Q: The target is translation initiation factor SUI1 from Piroplasmida: MPLEFDITGVTDPFSHSGGSEKGRNNCSSNFVHIRNQQRNGRKSVTTVQGLQDTLDLKKVVRALKKEFSCNGTVISHPEYGPIIQLQGDKRHDVVNFLERENLCSSDQIRLHGA

The starting design is a 78-residue minibinder: SLAARRRAREIIRQLVKYMDDDNAEKFERMLAAGPLTRAQYEDVIDAGEEYALMFLDPTSERAMALVRELERIVRENQ

The predicted pose of the binder on its target:
């Protein structure tokens, strides 16, 4: 079940370099990773990975869809769990939303790419 | 034709499985309400494409194939 990662195909977009020794001894919280993935050439999808298991992600997606006037859903990843998918490049908009709604701390957010 | 309409409705029932709950409920109600208008078919096609692109292959490819078949049926049967 390989995932389509990015146009270079070099890096798994859902993995944050799991072999790194950085962040050892910090097991109480996971980072929230926000990425943009190129799909079918000209279309893109924003992914949000790592939100707390206690959150109702279907409600979060519903709110994001309404706020950004876009489609979206939650998919299940076999290794990384539930991942929010949003149409288009919504990376900065998602950061603002997560901070405003206090869905995670700003220290947990990892905004990837340009 | 009746066969084309039946196939199109079957495709929509498959496509809603790729969508979020809100869109799936919307289109399922649409199917239950009776024959679809062209505008309603176009709504399903647009949503289907957007949701297909949210998945990775082979799931994305399967969903897109359904979208393309629905497009063809709608185009050929007005």
């Amino acid at each position: 079940m390989p995932l389509e990662f990015d146009i270079t195909g070099v890096t798994d977009p859902f993995s944050h370099s799991g072999g790194s020794e950085k962040g050892r001894n910090n097991c109480s919280s996971n980072f929230v990773h926000i990425r943009n993935q190129q799909r079918n050439g000209r279309k893109s999808v924003t992914t949000v990975q790592g939100l707390q298991d206690t959150l109702d992600l279907k409600k979060v997606v519903r709110a994001l869809k309404k706020e950004f006037s876009c489609n979206g859903t939650v998919i299940s990843h076999p290794e990384y769990g539930p991942i929010i998918q949003l149409q288009g490049d919504k990376r900065h908009d998602v950061v603002n939303f997560l901070e405003r709604e206090n869905l995670c701390s700003s220290d947990q957010i990892r905004l990837h790419g340009a | 034709s009746l066969a084309a309409r039946r196939r199109a409705r079957e495709i929509i029932r498959q496509l809603v499985k790729y969508m979020d709950d809100d869109n799936a409920e919307k289109f399922e109600r649409m199917l239950a309400a009776g024959p679809l208008t062209r505008a309603q078919y176009e709504d399903v096609i647009d949503a289907g494409e957007e949701y297909a692109l949210m998945f990775l292959d082979p799931t994305s490819e399967r969903a897109m194939a359904l979208v393309r078949e629905l497009e063809r049926i709608v185009r050929e049967n007005q």

How does it sit?

A: Every structure and effect here comes from a computer model's assessment of the interface, not from measurement. The binder's third helix lays E50, Y51, L53 and M54 against the target's strands and its loop residue N71. Just beyond, binder F55 rests on target I75, and L56 on target L3 and E4. Binder D20, D21 and D22 form salt bridges with target K65, K58 and R62 respectively, while N23 hydrogen-bonds to target N71.

Q: Tell me whether M54R in the binder affects binding.

A: It seems to: predicted binding weakens sharply. Methionine nestles against target N71, G72, Q85 and Q87, whereas the arginine design has no reliable placement. A bulky, charged group probably fits this close-packed spot poorly.

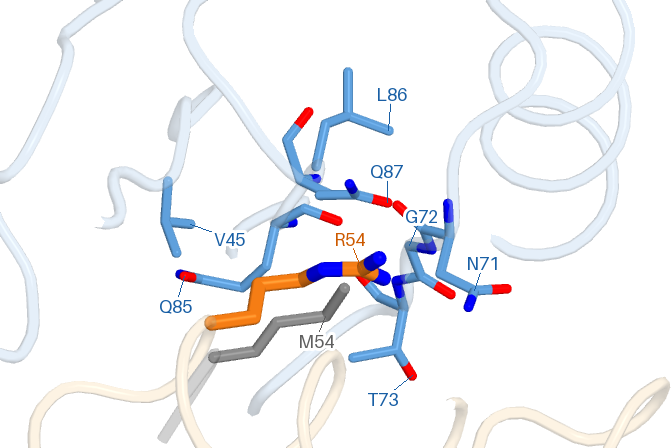
M54R on the earlier pose, with the old side chain gray, the new one orange, and target residues, including N71, Q85 and Q87, blue. The close-ups each come from a single predicted structure, whose polar contacts are dashed; the text goes by what most predictions agree on, which may be fewer bonds.

Q: Does L53H render the binder less effective?

A: Yes, far less effective in the prediction. Leucine lies against target N40 and K43, its backbone hydrogen-bonded to target R39. With histidine, no convincing complex emerges, suggesting that a polar ring cannot replace that aliphatic packing.

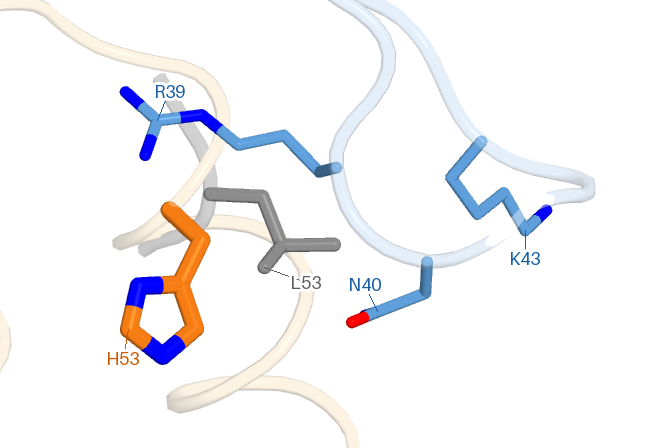
L53H beside target R39, N40 and K43.

Q: Evaluate the effect of A47V on affinity.

A: Predicted affinity increases greatly, making this design the baseline. Valine, like alanine, only grazes target N71. Elsewhere, binder D46 gains a salt bridge to target K43, M54 reaches target V45, and L56 meets target I75. The larger side chain may settle the helix, though its own contacts don't explain the gain.

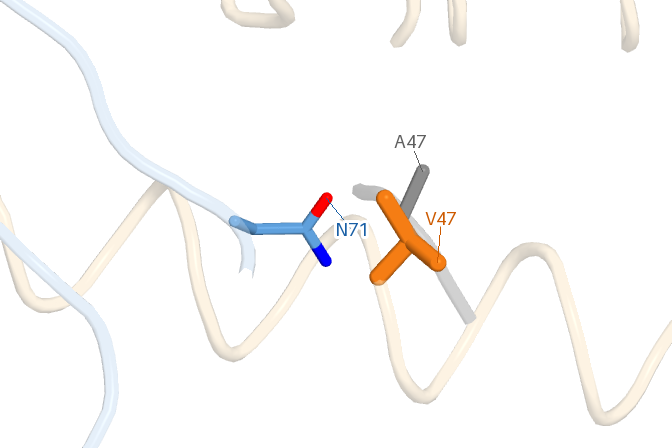
A47V beside target N71.

Q: Is M54S something I'd regret ordering, binding-wise?

A: Probably; modelled binding gets much worse. The baseline methionine spans target V45, N71, G72, T73, Q85 and Q87. Serine is presumably too short to fill that space, and the design finds no dependable pose.

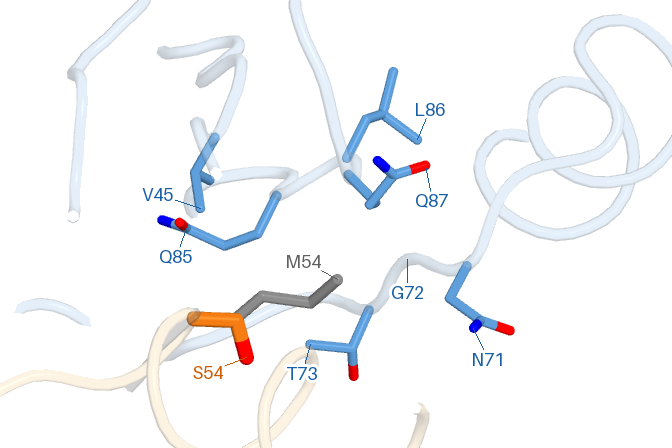
M54S on the earlier pose, near target V45, N71 and Q87.

Q: Is Y51S worth pursuing for binding?

A: No, it is predicted to bind far worse. Tyrosine covers target N71, G72 and T73 and hydrogen-bonds to the G72 backbone. Serine leaves the placement uncertain, probably because it lacks both the ring's surface and its reach.

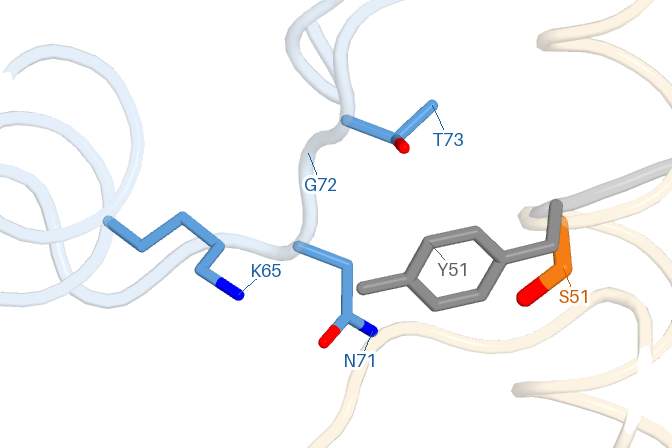
Y51S on the earlier pose, near target N71, G72 and T73.

Q: Tell me whether D21E affects binding.

A: It seems to: computed binding improves, and D21E joins A47V in the baseline. With valine at 47, neither acid at 21 holds a steady contact with the target, so the contacts leave this unexplained.

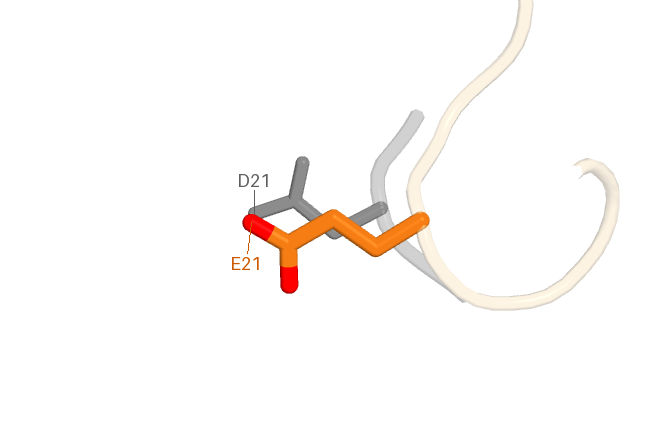
D21E, with no target residue close enough to draw.

Q: Does L56E make the binder less effective?

A: Yes, much less effective, as modelled. Leucine leans on target I75 and H77; glutamate instead pairs with target R39, and the pose shifts. Binder E21 gains a salt bridge to target R62, but N23, D46 and E49 lose their links to target N71, K43 and N40. The new charge pairs apparently cannot repay those losses.

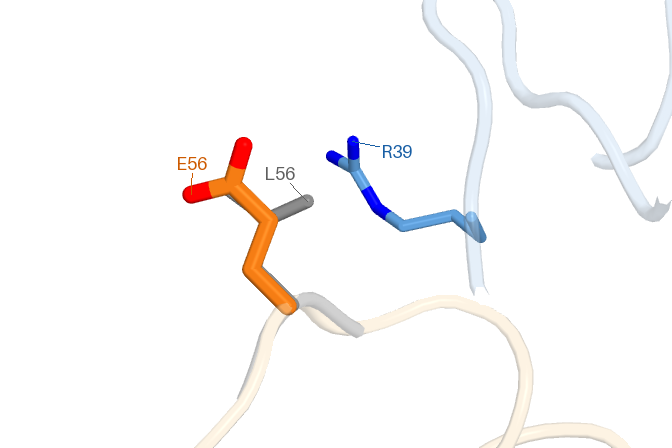
L56E near target R39, with the old binder laid onto the new pose.

Q: How does M54L affect affinity?

A: Predicted affinity decreases steeply, with no trustworthy pose. Leucine is hydrophobic too, so that property alone seems insufficient. Methionine's long, flexible, unbranched chain may be what fits among target V45, G72 and Q85.

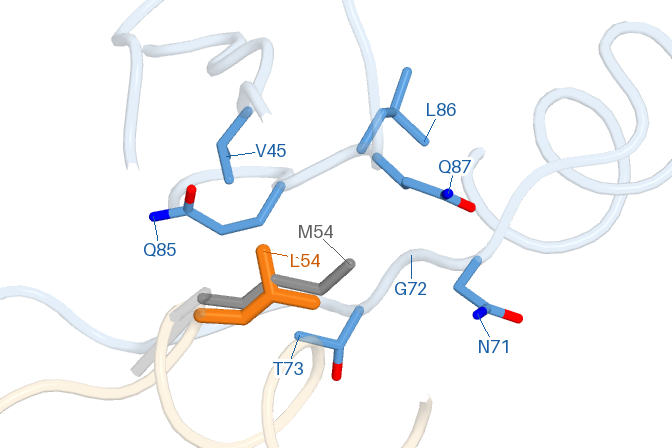
M54L among target V45, G72, Q85 and Q87.

Q: Would I regret ordering D20Q?

A: Probably; binding is expected to get much worse. Aspartate forms a salt bridge with target K65, and with neutral glutamine the binder has no clear placement. That charge pair may anchor this edge of the interface.

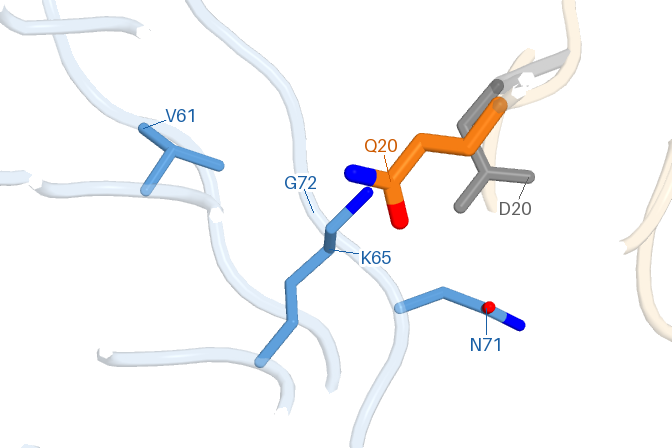
D20Q on the earlier pose, near target V61, K65 and N71.

Q: Is the F55H design worth pursuing?

A: No, its predicted binding is far worse. Phenylalanine presses against target I75, which histidine only brushes. Binder E50 also loses its hold on target K43, although D22 gains a salt bridge to target K65. The isoleucine likely needs a larger, less polar partner.

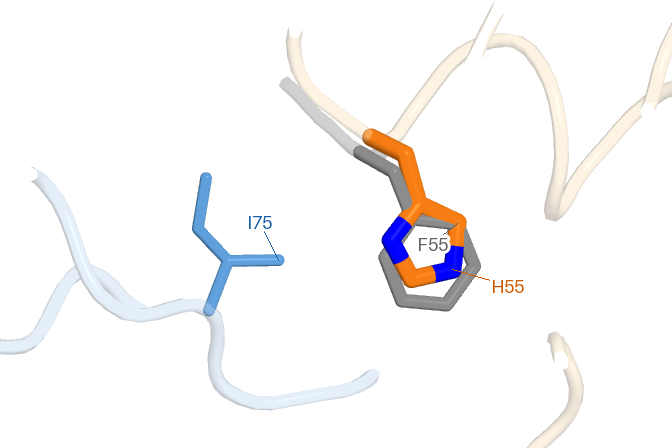
F55H beside target I75.

Q: Tell me whether D57I changes binding.

A: It seems to: modelled binding weakens. Aspartate has no stable target contact, while isoleucine touches target F5, so the added contact doesn't explain the decline. Aspartate may simply suit the binder's loop better.

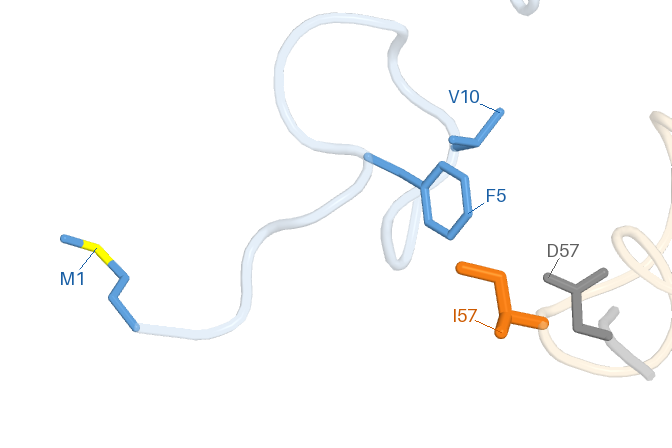
D57I near target M1, F5 and V10.

Q: Does L56M render the binder less effective?

A: No; it is predicted to be about equally effective, and the baseline keeps leucine. Methionine retains the contacts with target I75 and H77 and adds P78. Taken with L56E, this suggests the position wants hydrophobicity but allows some freedom of shape.

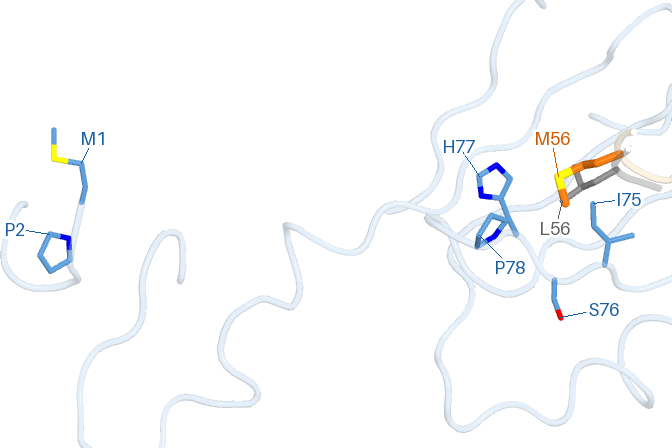
L56M near target I75, H77 and P78.

Q: Evaluate the effect of E50D on affinity.

A: Computed affinity increases, and the substitution enters the baseline. Aspartate keeps glutamate's salt bridge to target K43, hydrogen bond to N71 and packing against Q87, though it no longer packs against K43. That lysine gains a backbone hydrogen bond with binder D46 and a salt bridge with E49. The shorter acid may let its neighbours close in.

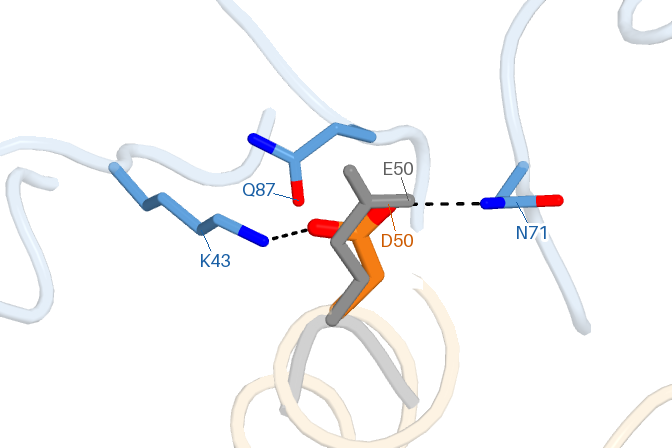
E50D beside target K43, N71 and Q87.

Q: Is Y51H something I'd regret ordering?

A: Probably; predicted binding gets far worse. Histidine still touches target N71 but loses G72 and T73, along with the backbone hydrogen bond. The smaller ring apparently cannot span the patch.

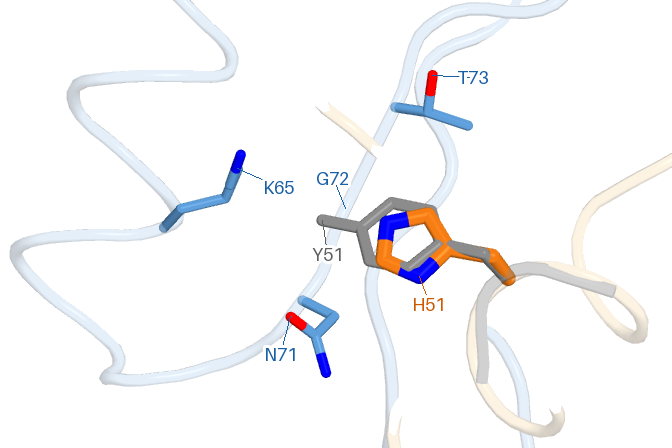
Y51H near target N71, G72 and T73.

Q: Is D46N worth pursuing?

A: Not for binding; the prediction is essentially unchanged, and aspartate stays. Asparagine preserves the backbone hydrogen bond to target K43 and replaces the salt bridge with another hydrogen bond, while binder L56 picks up target F14. A neutral polar group may suffice because binder E49 and D50 supply nearby charge.

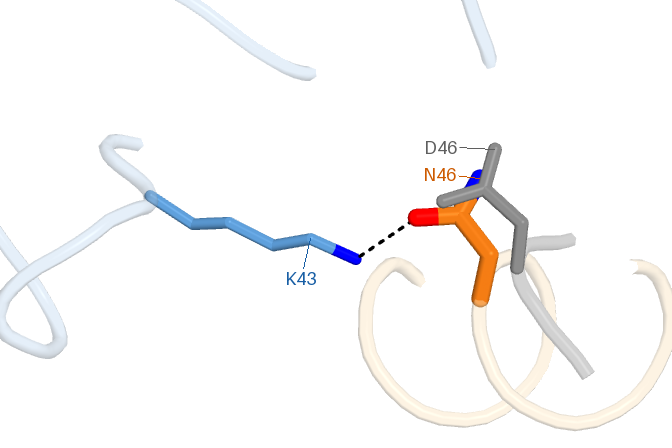
D46N beside target K43.

Q: Tell me whether D20T affects binding.

A: It seems to: computed binding weakens greatly, and the pose becomes uncertain. Threonine, like glutamine, cannot reproduce aspartate's salt bridge to target K65, which strengthens the case for a negative charge here.

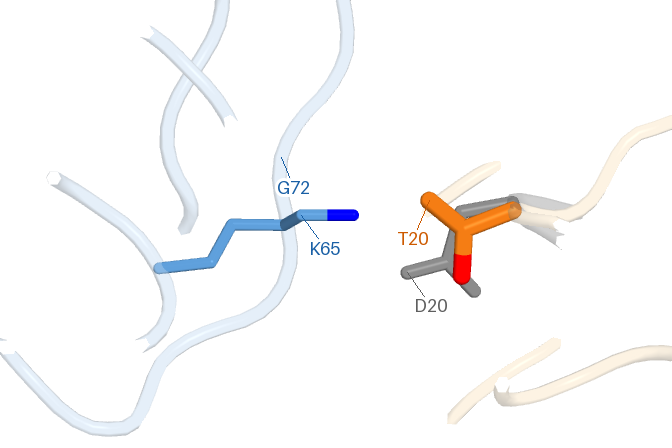
D20T on the earlier pose, near target K65 and G72.

Q: Does D50H make the binder less effective?

A: Yes, far less effective by prediction, with no reliable complex. Aspartate engages target K43, N71 and Q87 together. Both acids are accommodated here, so histidine probably suffers from lacking their charge, and perhaps from its bulky ring.

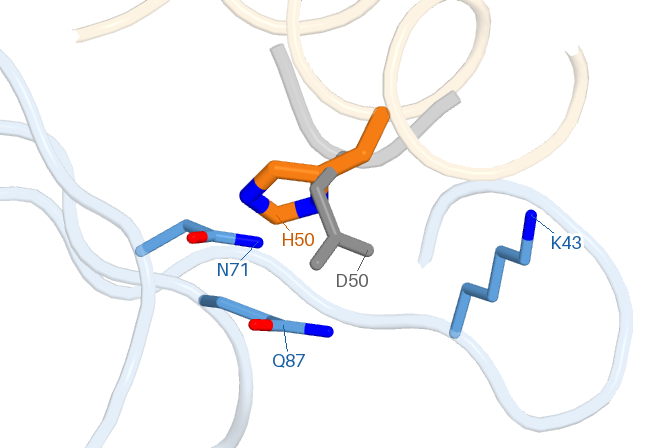
D50H beside target K43, N71 and Q87.

Q: What does Y51L do to affinity?

A: Predicted affinity falls sharply, and the binder cannot be placed with confidence. Leucine offers neither a flat ring for target N71, G72 and T73 nor a hydroxyl for the G72 backbone. Alongside serine and histidine, it suggests that tyrosine's combination of size, shape and hydrogen bonding matters.

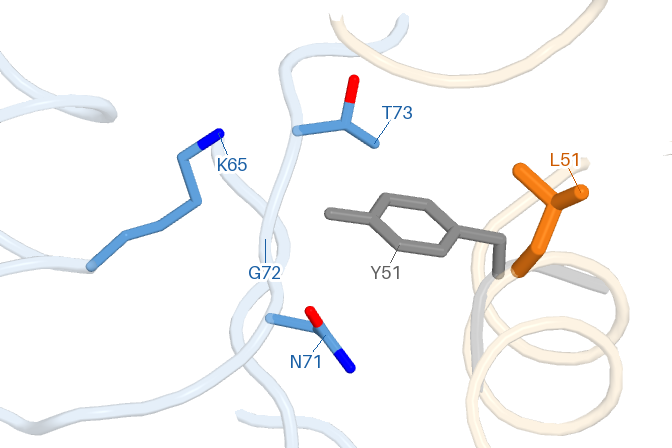
Y51L on the earlier pose, near target N71, G72 and T73.

Q: Which design ranks best overall?

A: A47V/D21E/E50D, which has a confidently modelled interface and is predicted to bind far better than the start: SLAARRRAREIIRQLVKYMDEDNAEKFERMLAAGPLTRAQYEDVIDVGEDYALMFLDPTSERAMALVRELERIVRENQ

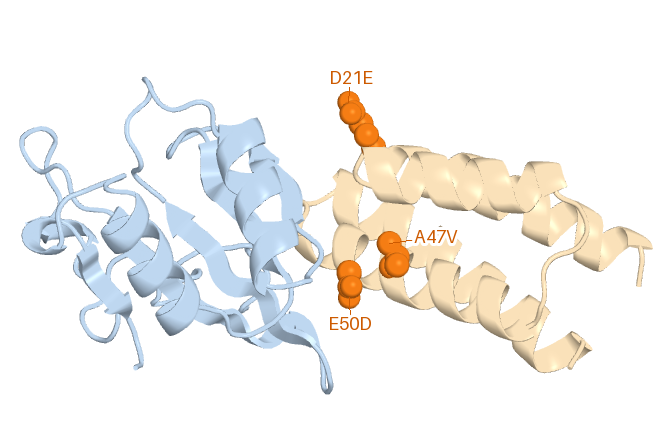
The final complex, with the target pale blue, the binder pale orange, and the side chains changed by A47V/D21E/E50D as orange spheres.

Q: What does this target want from a binder?

A: The predictions favor a closely fitted core on the binder's third helix: methionine at 54 against the target's strands, tyrosine at 51 reaching the target's G72 backbone, and leucine at 53 beside target R39 and K43. Target I75 prefers hydrophobic partners, with phenylalanine at binder position 55 and leucine or methionine at 56.

Around that core, they favor aspartate at 20 for target K65 and an acid at 50, preferably aspartate, for target K43, while 46 accepts aspartate or asparagine. Valine at 47, glutamate at 21 and aspartate at 57 are preferred despite little direct contact. They argue against neutralizing 20 or 50, putting polar side chains at 53 through 56, or treating leucine as a stand-in at 51 or 54.